The target is a lectin from Collybiopsis confluens.

Target sequence: MNKSGFSGKYHIQNIQSGYFLHADKNIHSGDTLTTTPAPTTFDESYAFYIETVSGSLATFTSLNKTLVAGVGRGPIVQNAPIVWEWGQQLFQIISLAPGKGVYNIRMTSVDFYWYDNTAAGQPYRAVLLREGKNQNSDQTNWYITPVS

Starting minibinder sequence: DDITDDEEEVFLLLAEKIKTPFFKRAAKKYKTTKDKRYLADLFRDLQRAANGNPDFRKEFRKILKSV

Every structure and binding outcome here is computed, not measured.

The first variant changes binder glutamate 7 to threonine and phenylalanine 60 to histidine. Glu7, in helix 1, contacts the target's Leu57, Gln92 and Thr108, pairs with Arg106 and hydrogen-bonds to Ser109. Phe60, in helix 4, rests on target Gln88. Predicted binding is impaired. No reliable pose emerges, and neither substitution can be singled out.

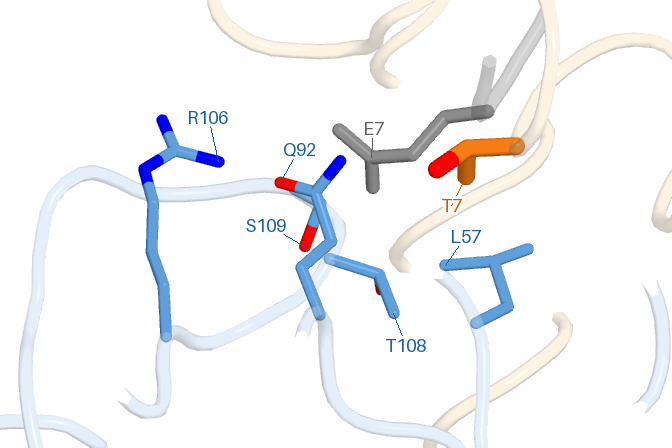
Glutamate 7 to threonine near target Leu57, Arg106 and Ser109, with the old side chain gray, the new one orange and target residues blue. These views use one predicted model apiece and draw its polar contacts as dashes; some don't hold up in repeat predictions, and the text doesn't count them.

Next, in helix 3, glutamine 47 goes to lysine and arginine 48 to phenylalanine. The originals hydrogen-bond to the target, Gln47 to Gln89 and the Leu90 backbone, Arg48 to the backbone of Arg73 and Gly74. Together the substitutions bring a predicted decline in binding. The binder's placement becomes uncertain, perhaps because those bonds are disrupted.

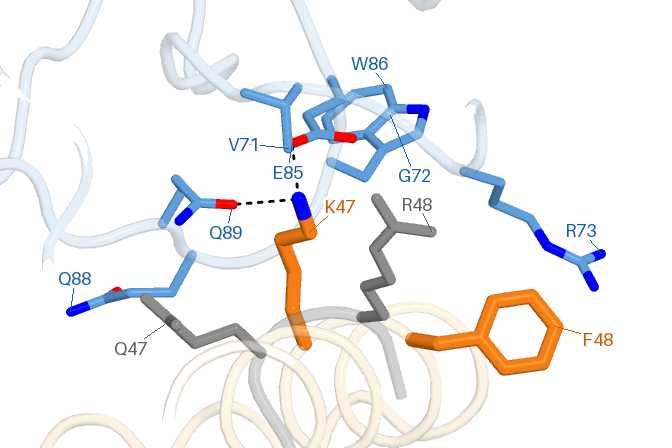
Glutamine 47 to lysine and arginine 48 to phenylalanine, near target Arg73 and Gln89.

Alanine 50 to valine enlarges a helix 3 residue lying against target Gly87. Modelled binding worsens. No dependable complex forms, and the starting design stays. A branched side chain may not fit so near the target's backbone.

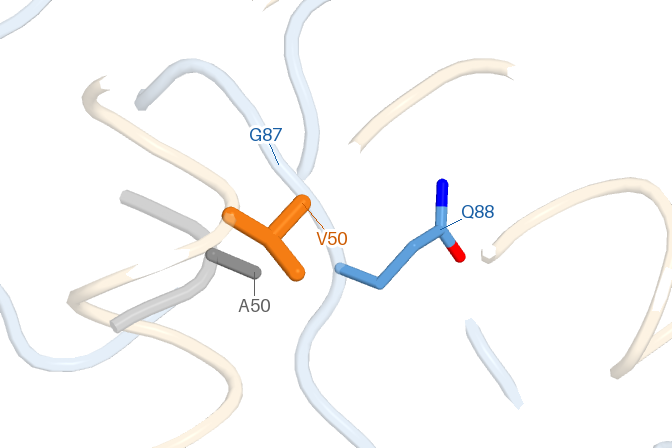
Alanine 50 to valine, beside target Gly87 and Gln88.

Asparagine 51 to isoleucine replaces a helix 3 residue that hydrogen-bonds to target Glu85 and the Gly87 backbone. This is predicted to improve binding greatly, and the variant becomes the working design. Ile51 lies against target Gly72 and Glu85, and binder Val67 reaches target Val53, though Glu7 loses its salt bridge. Nonpolar bulk seems to suit this spot better than hydrogen bonds do.

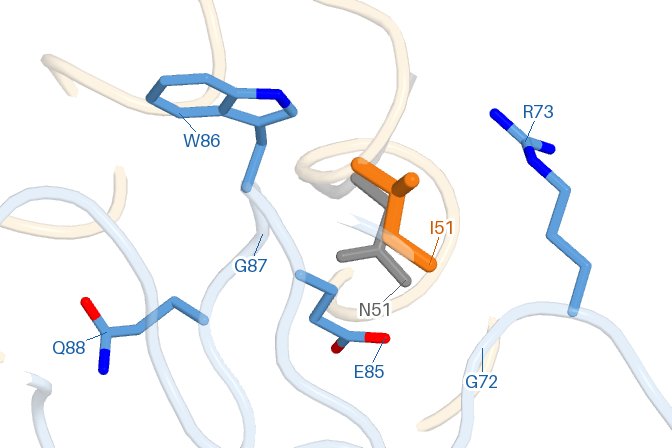
Asparagine 51 to isoleucine, among target Gly72, Glu85 and Gly87.

Glutamate 7 to aspartate shortens a side chain now touching target Leu57 and Thr108 and bonded to Ser109. The computed consequence is a large loss of binding. Asp7 restores the salt bridge with target Arg106 but gives up Leu57 and Ser109, while binder Asp2 sits near the like-charged target Asp111. Reach apparently matters more than charge pairing.

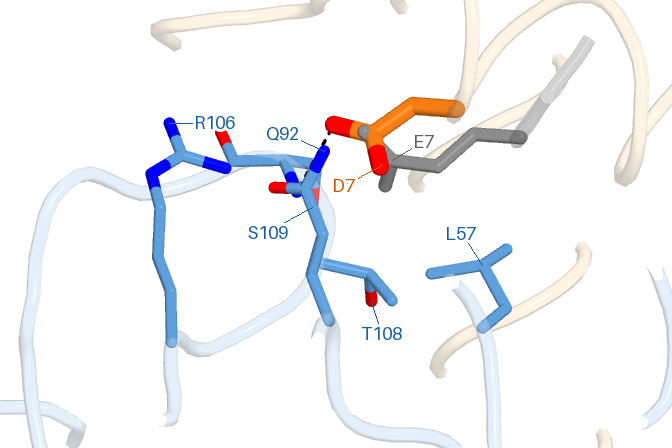
Glutamate 7 to aspartate, near target Leu57, Arg106, Thr108 and Ser109.

Another variant takes glutamine 47 to glutamate and arginine 48 to lysine. Gln47 bonds to target Gln89 and Leu90, while Arg48 leans on Arg73 and bonds to the Gly74 backbone. Predicted binding is severely impaired. The model finds no trustworthy pose. Glutamate lacks the amide's donor group and lysine has fewer donors than arginine, so either could be responsible.

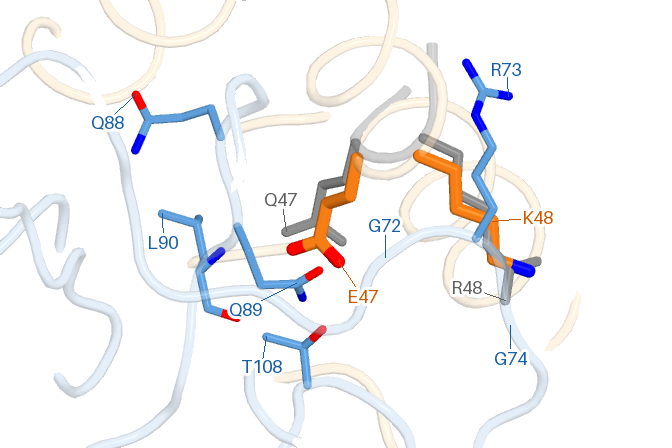
Glutamine 47 to glutamate and arginine 48 to lysine, laid onto the working design's pose near target Arg73, Gly74 and Gln89.

Valine 10 to leucine comes with phenylalanine 60 to glutamine. Val10, in helix 1, touches target Leu57, and Phe60 touches Gln88. The result is a steep decline in predicted binding. Leu10 adds target Ser54, but Gln60 only grazes Gln88, and binder Arg48, Ala50 and Leu64 each lose a contact. Crowding at 10 or polarity at 60 might unsettle the fit.

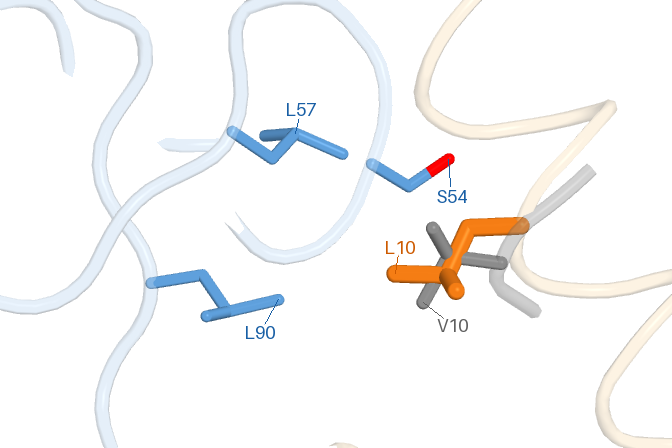
Valine 10 to leucine, near target Ser54, Leu57 and Leu90.

Phenylalanine 11 to tryptophan is paired with arginine 57 to tryptophan. Phe11, in helix 1, brushes target Ser109, while Arg57, in helix 4, rests on Trp86 and bonds to its backbone. Modelled binding worsens sharply. No convincing complex remains, possibly because one or both large rings lack room.

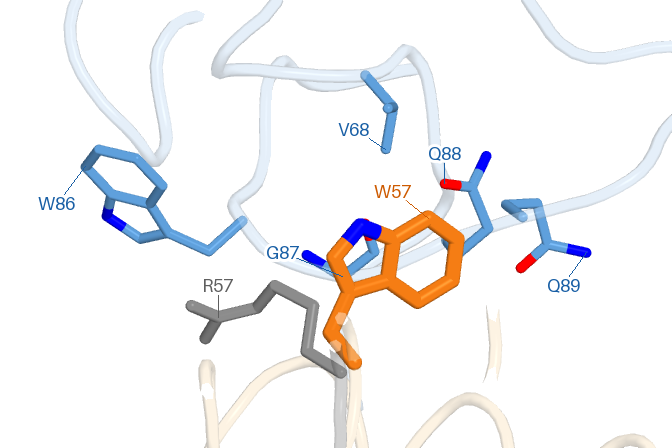
Arginine 57 to tryptophan, laid onto the working design's pose near target Trp86 and Gly87.

Isoleucine 3 to serine and glutamate 7 to asparagine follow. Ile3, in the opening loop, touches target Ser109, and Glu7 spans Leu57, Thr108 and Ser109. The pair is predicted to impair binding greatly. The pose is unresolved. A third shorter residue at 7 again suggests a need for length, though Ser3 may contribute.

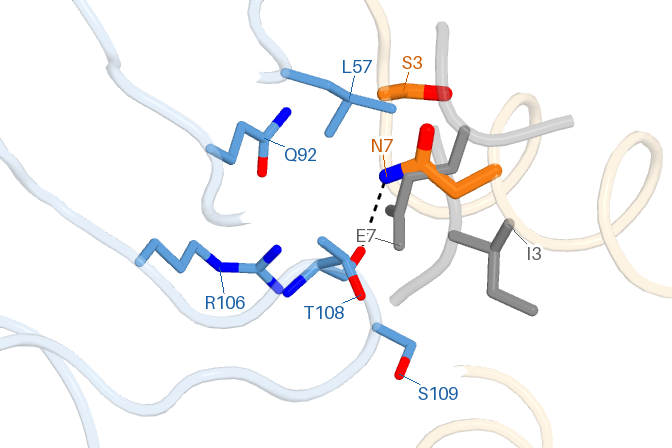
Glutamate 7 to asparagine and isoleucine 3 to serine, near target Leu57, Thr108 and Ser109.

In helix 4, phenylalanine 60 goes to methionine and arginine 61 to lysine. Both originals lie against target Gln88, and Arg61 also bonds to it and to the backbone of Trp86 and Gly87. The computed consequence is a gain in binding, and both substitutions enter the working design. Met60 and Lys61 keep the packing without those bonds. Binder Gln47 gains a bond to target Thr108, while the opening loop loses contacts. Flexible chains may settle better around Gln88, but the credit cannot be divided.

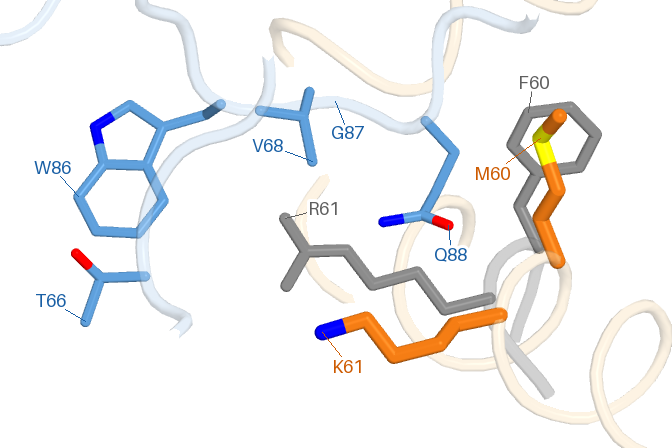
Phenylalanine 60 to methionine and arginine 61 to lysine, near target Trp86, Gly87 and Gln88.

Isoleucine 3 to valine trims a residue that now only skims target Ser109. Predicted binding is greatly impaired. Val3 skims it too, and binder Arg44 and Gln47 add packing against target Ile76 and Gln89. The contacts do not explain this result.

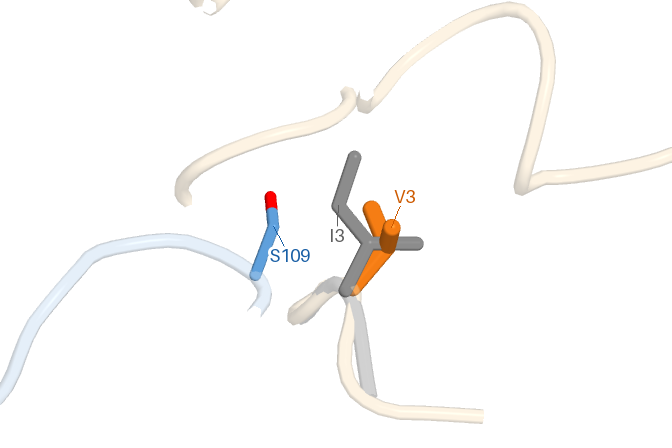
Isoleucine 3 to valine, beside target Ser109.

Leucine 64 to methionine alters the helix 4 residue resting on target Val53. What follows is a large decline in predicted binding. Met64 keeps Val53 and adds Gln88 and Leu90, so lost contact is no explanation. Leucine's branched shape may simply fit better.

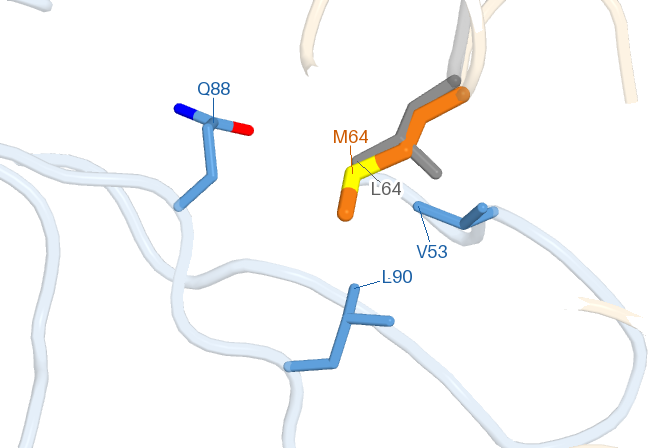
Leucine 64 to methionine, among target Val53, Gln88 and Leu90.

Aspartate 2 to asparagine accompanies glutamine 47 to glutamate. Asp2 lightly touches target Arg106 and Ser109, while Gln47 bonds to Gln89, Thr108 and the Leu90 backbone. Modelled binding worsens greatly. As in the earlier variant with Glu47, no reliable pose appears, which casts suspicion on replacing the neutral amide with a charge.

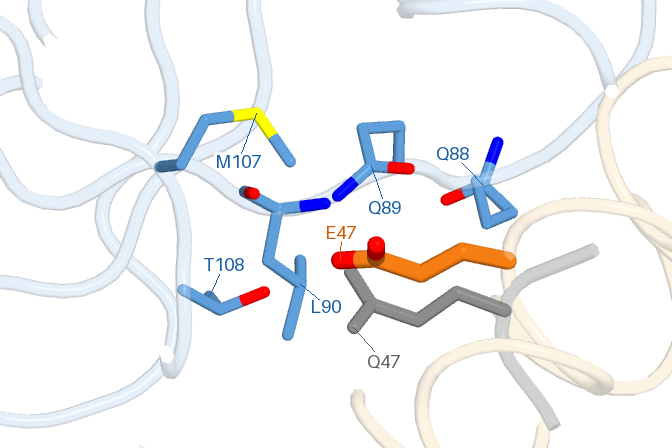
Glutamine 47 to glutamate, laid onto the working design's pose near target Gln89, Leu90 and Thr108.

Aspartate 6 to threonine comes with lysine 65 to tyrosine. Asp6, in helix 1, bonds to the target's Ser56 backbone and touches Leu57, whereas Lys65, in helix 4, has no lasting target contact. The pair is predicted to weaken binding severely. The binder's position is uncertain. Threonine may serve Ser56 poorly, though Tyr65 cannot be excluded.

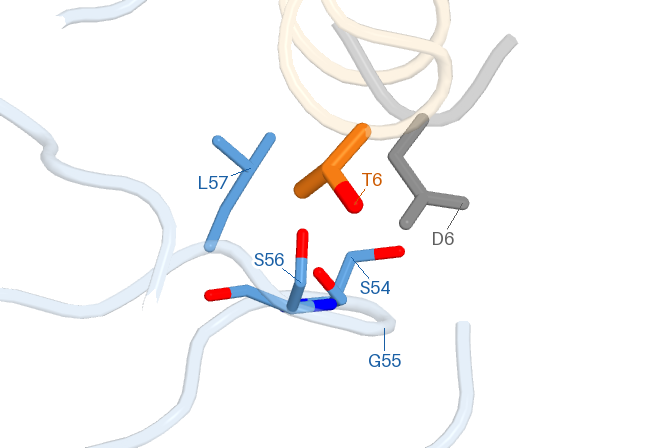
Aspartate 6 to threonine, laid onto the working design's pose near target Ser56 and Leu57.

Aspartate 2 to asparagine returns, now with aspartate 6 to glutamate. Asp2 sits loosely by target Arg106 and Ser109, and Asp6 meets Ser56 and Leu57. The computed consequence is a gain in binding, and both substitutions join the working design. Glu6 lies against target Gly55 and bonds to both the backbone and side chain of Ser56, while Asn2 remains peripheral. Longer reach at 6 may help, as may removing a negative charge near target Asp111.

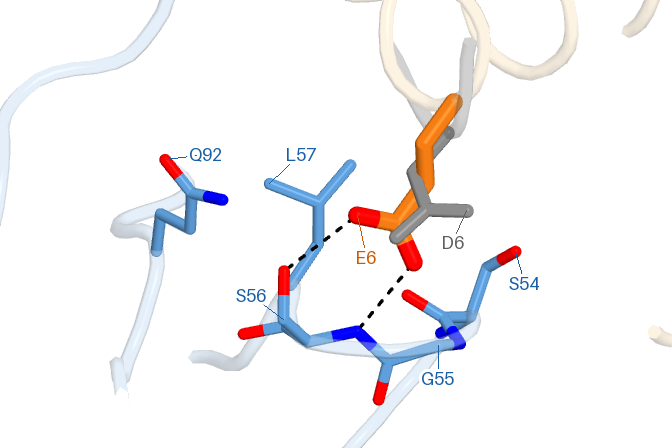
Aspartate 6 to glutamate, near target Gly55, Ser56 and Leu57.

Phenylalanine 43 to tyrosine is combined with isoleucine 51 to alanine, both in helix 3. Phe43 rests on target Thr108, and Ile51 on Gly72, Arg73 and Glu85. Predicted binding is greatly impaired. Tyr43 bonds to the backbone of target Gln88 and Leu90, binder Gln47 loses its hydrogen bonds, and Ala51 makes only glancing contact. The hydroxyl may displace Gln47, and alanine probably leaves a gap.

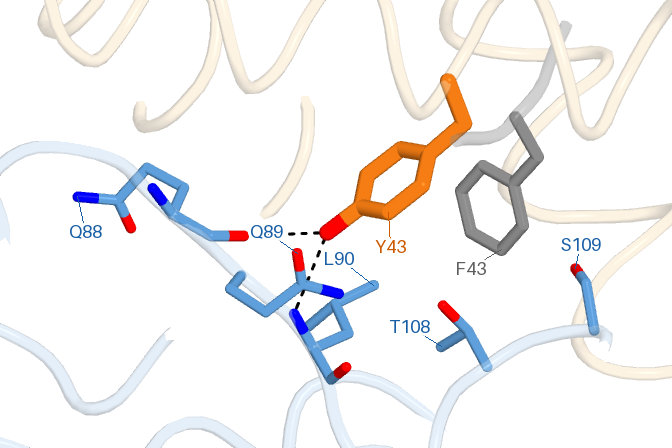
Phenylalanine 43 to tyrosine, near target Gln88, Leu90 and Thr108.

The best design carries Asn2, Glu6, Ile51, Met60 and Lys61. It has a confidently modelled interface and is predicted to bind far better than the start.

Final sequence: DNITDEEEEVFLLLAEKIKTPFFKRAAKKYKTTKDKRYLADLFRDLQRAAIGNPDFRKEMKKILKSV

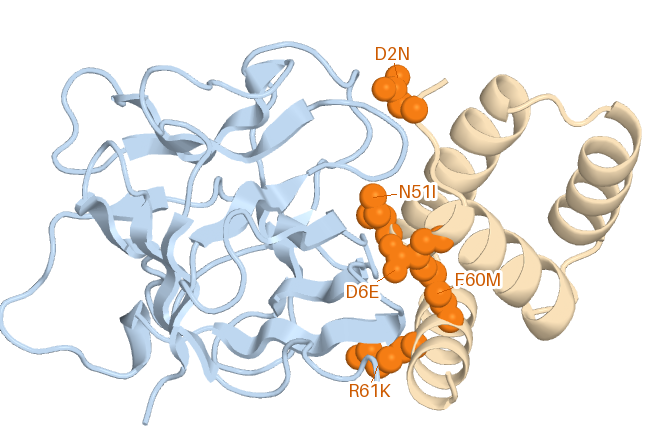
The final complex, with the target pale blue, the binder pale orange and side chains that differ from the start as orange spheres.

The predictions favor a binder whose helix 3 places a bulky nonpolar residue at 51 against target Gly72, Arg73 and Glu85, the one gain traced to a single substitution. Beside it they favor small Ala50 over target Gly87, neutral Gln47 bonding to Gln89, Leu90 and Thr108, Arg48 at the backbone around Gly74, and Phe43 on Thr108.

In helix 1, they favor long acidic side chains at 6 and 7, reaching target Ser56 and Ser109, with Val10 on Leu57. In helix 4, they favor Arg57 on target Trp86, flexible Met60 and Lys61 around Gln88, and Leu64 on Val53. Several of these preferences rest only on paired substitutions.

The predictions disfavor shortening 3 or 7, enlarging 50 and putting methionine at 64. Less certainly, they disfavor a charge at 47, a polar residue at 60 and bulkier rings at 11, 43 or 57. An added contact or salt bridge does not by itself mean better predicted binding to this target.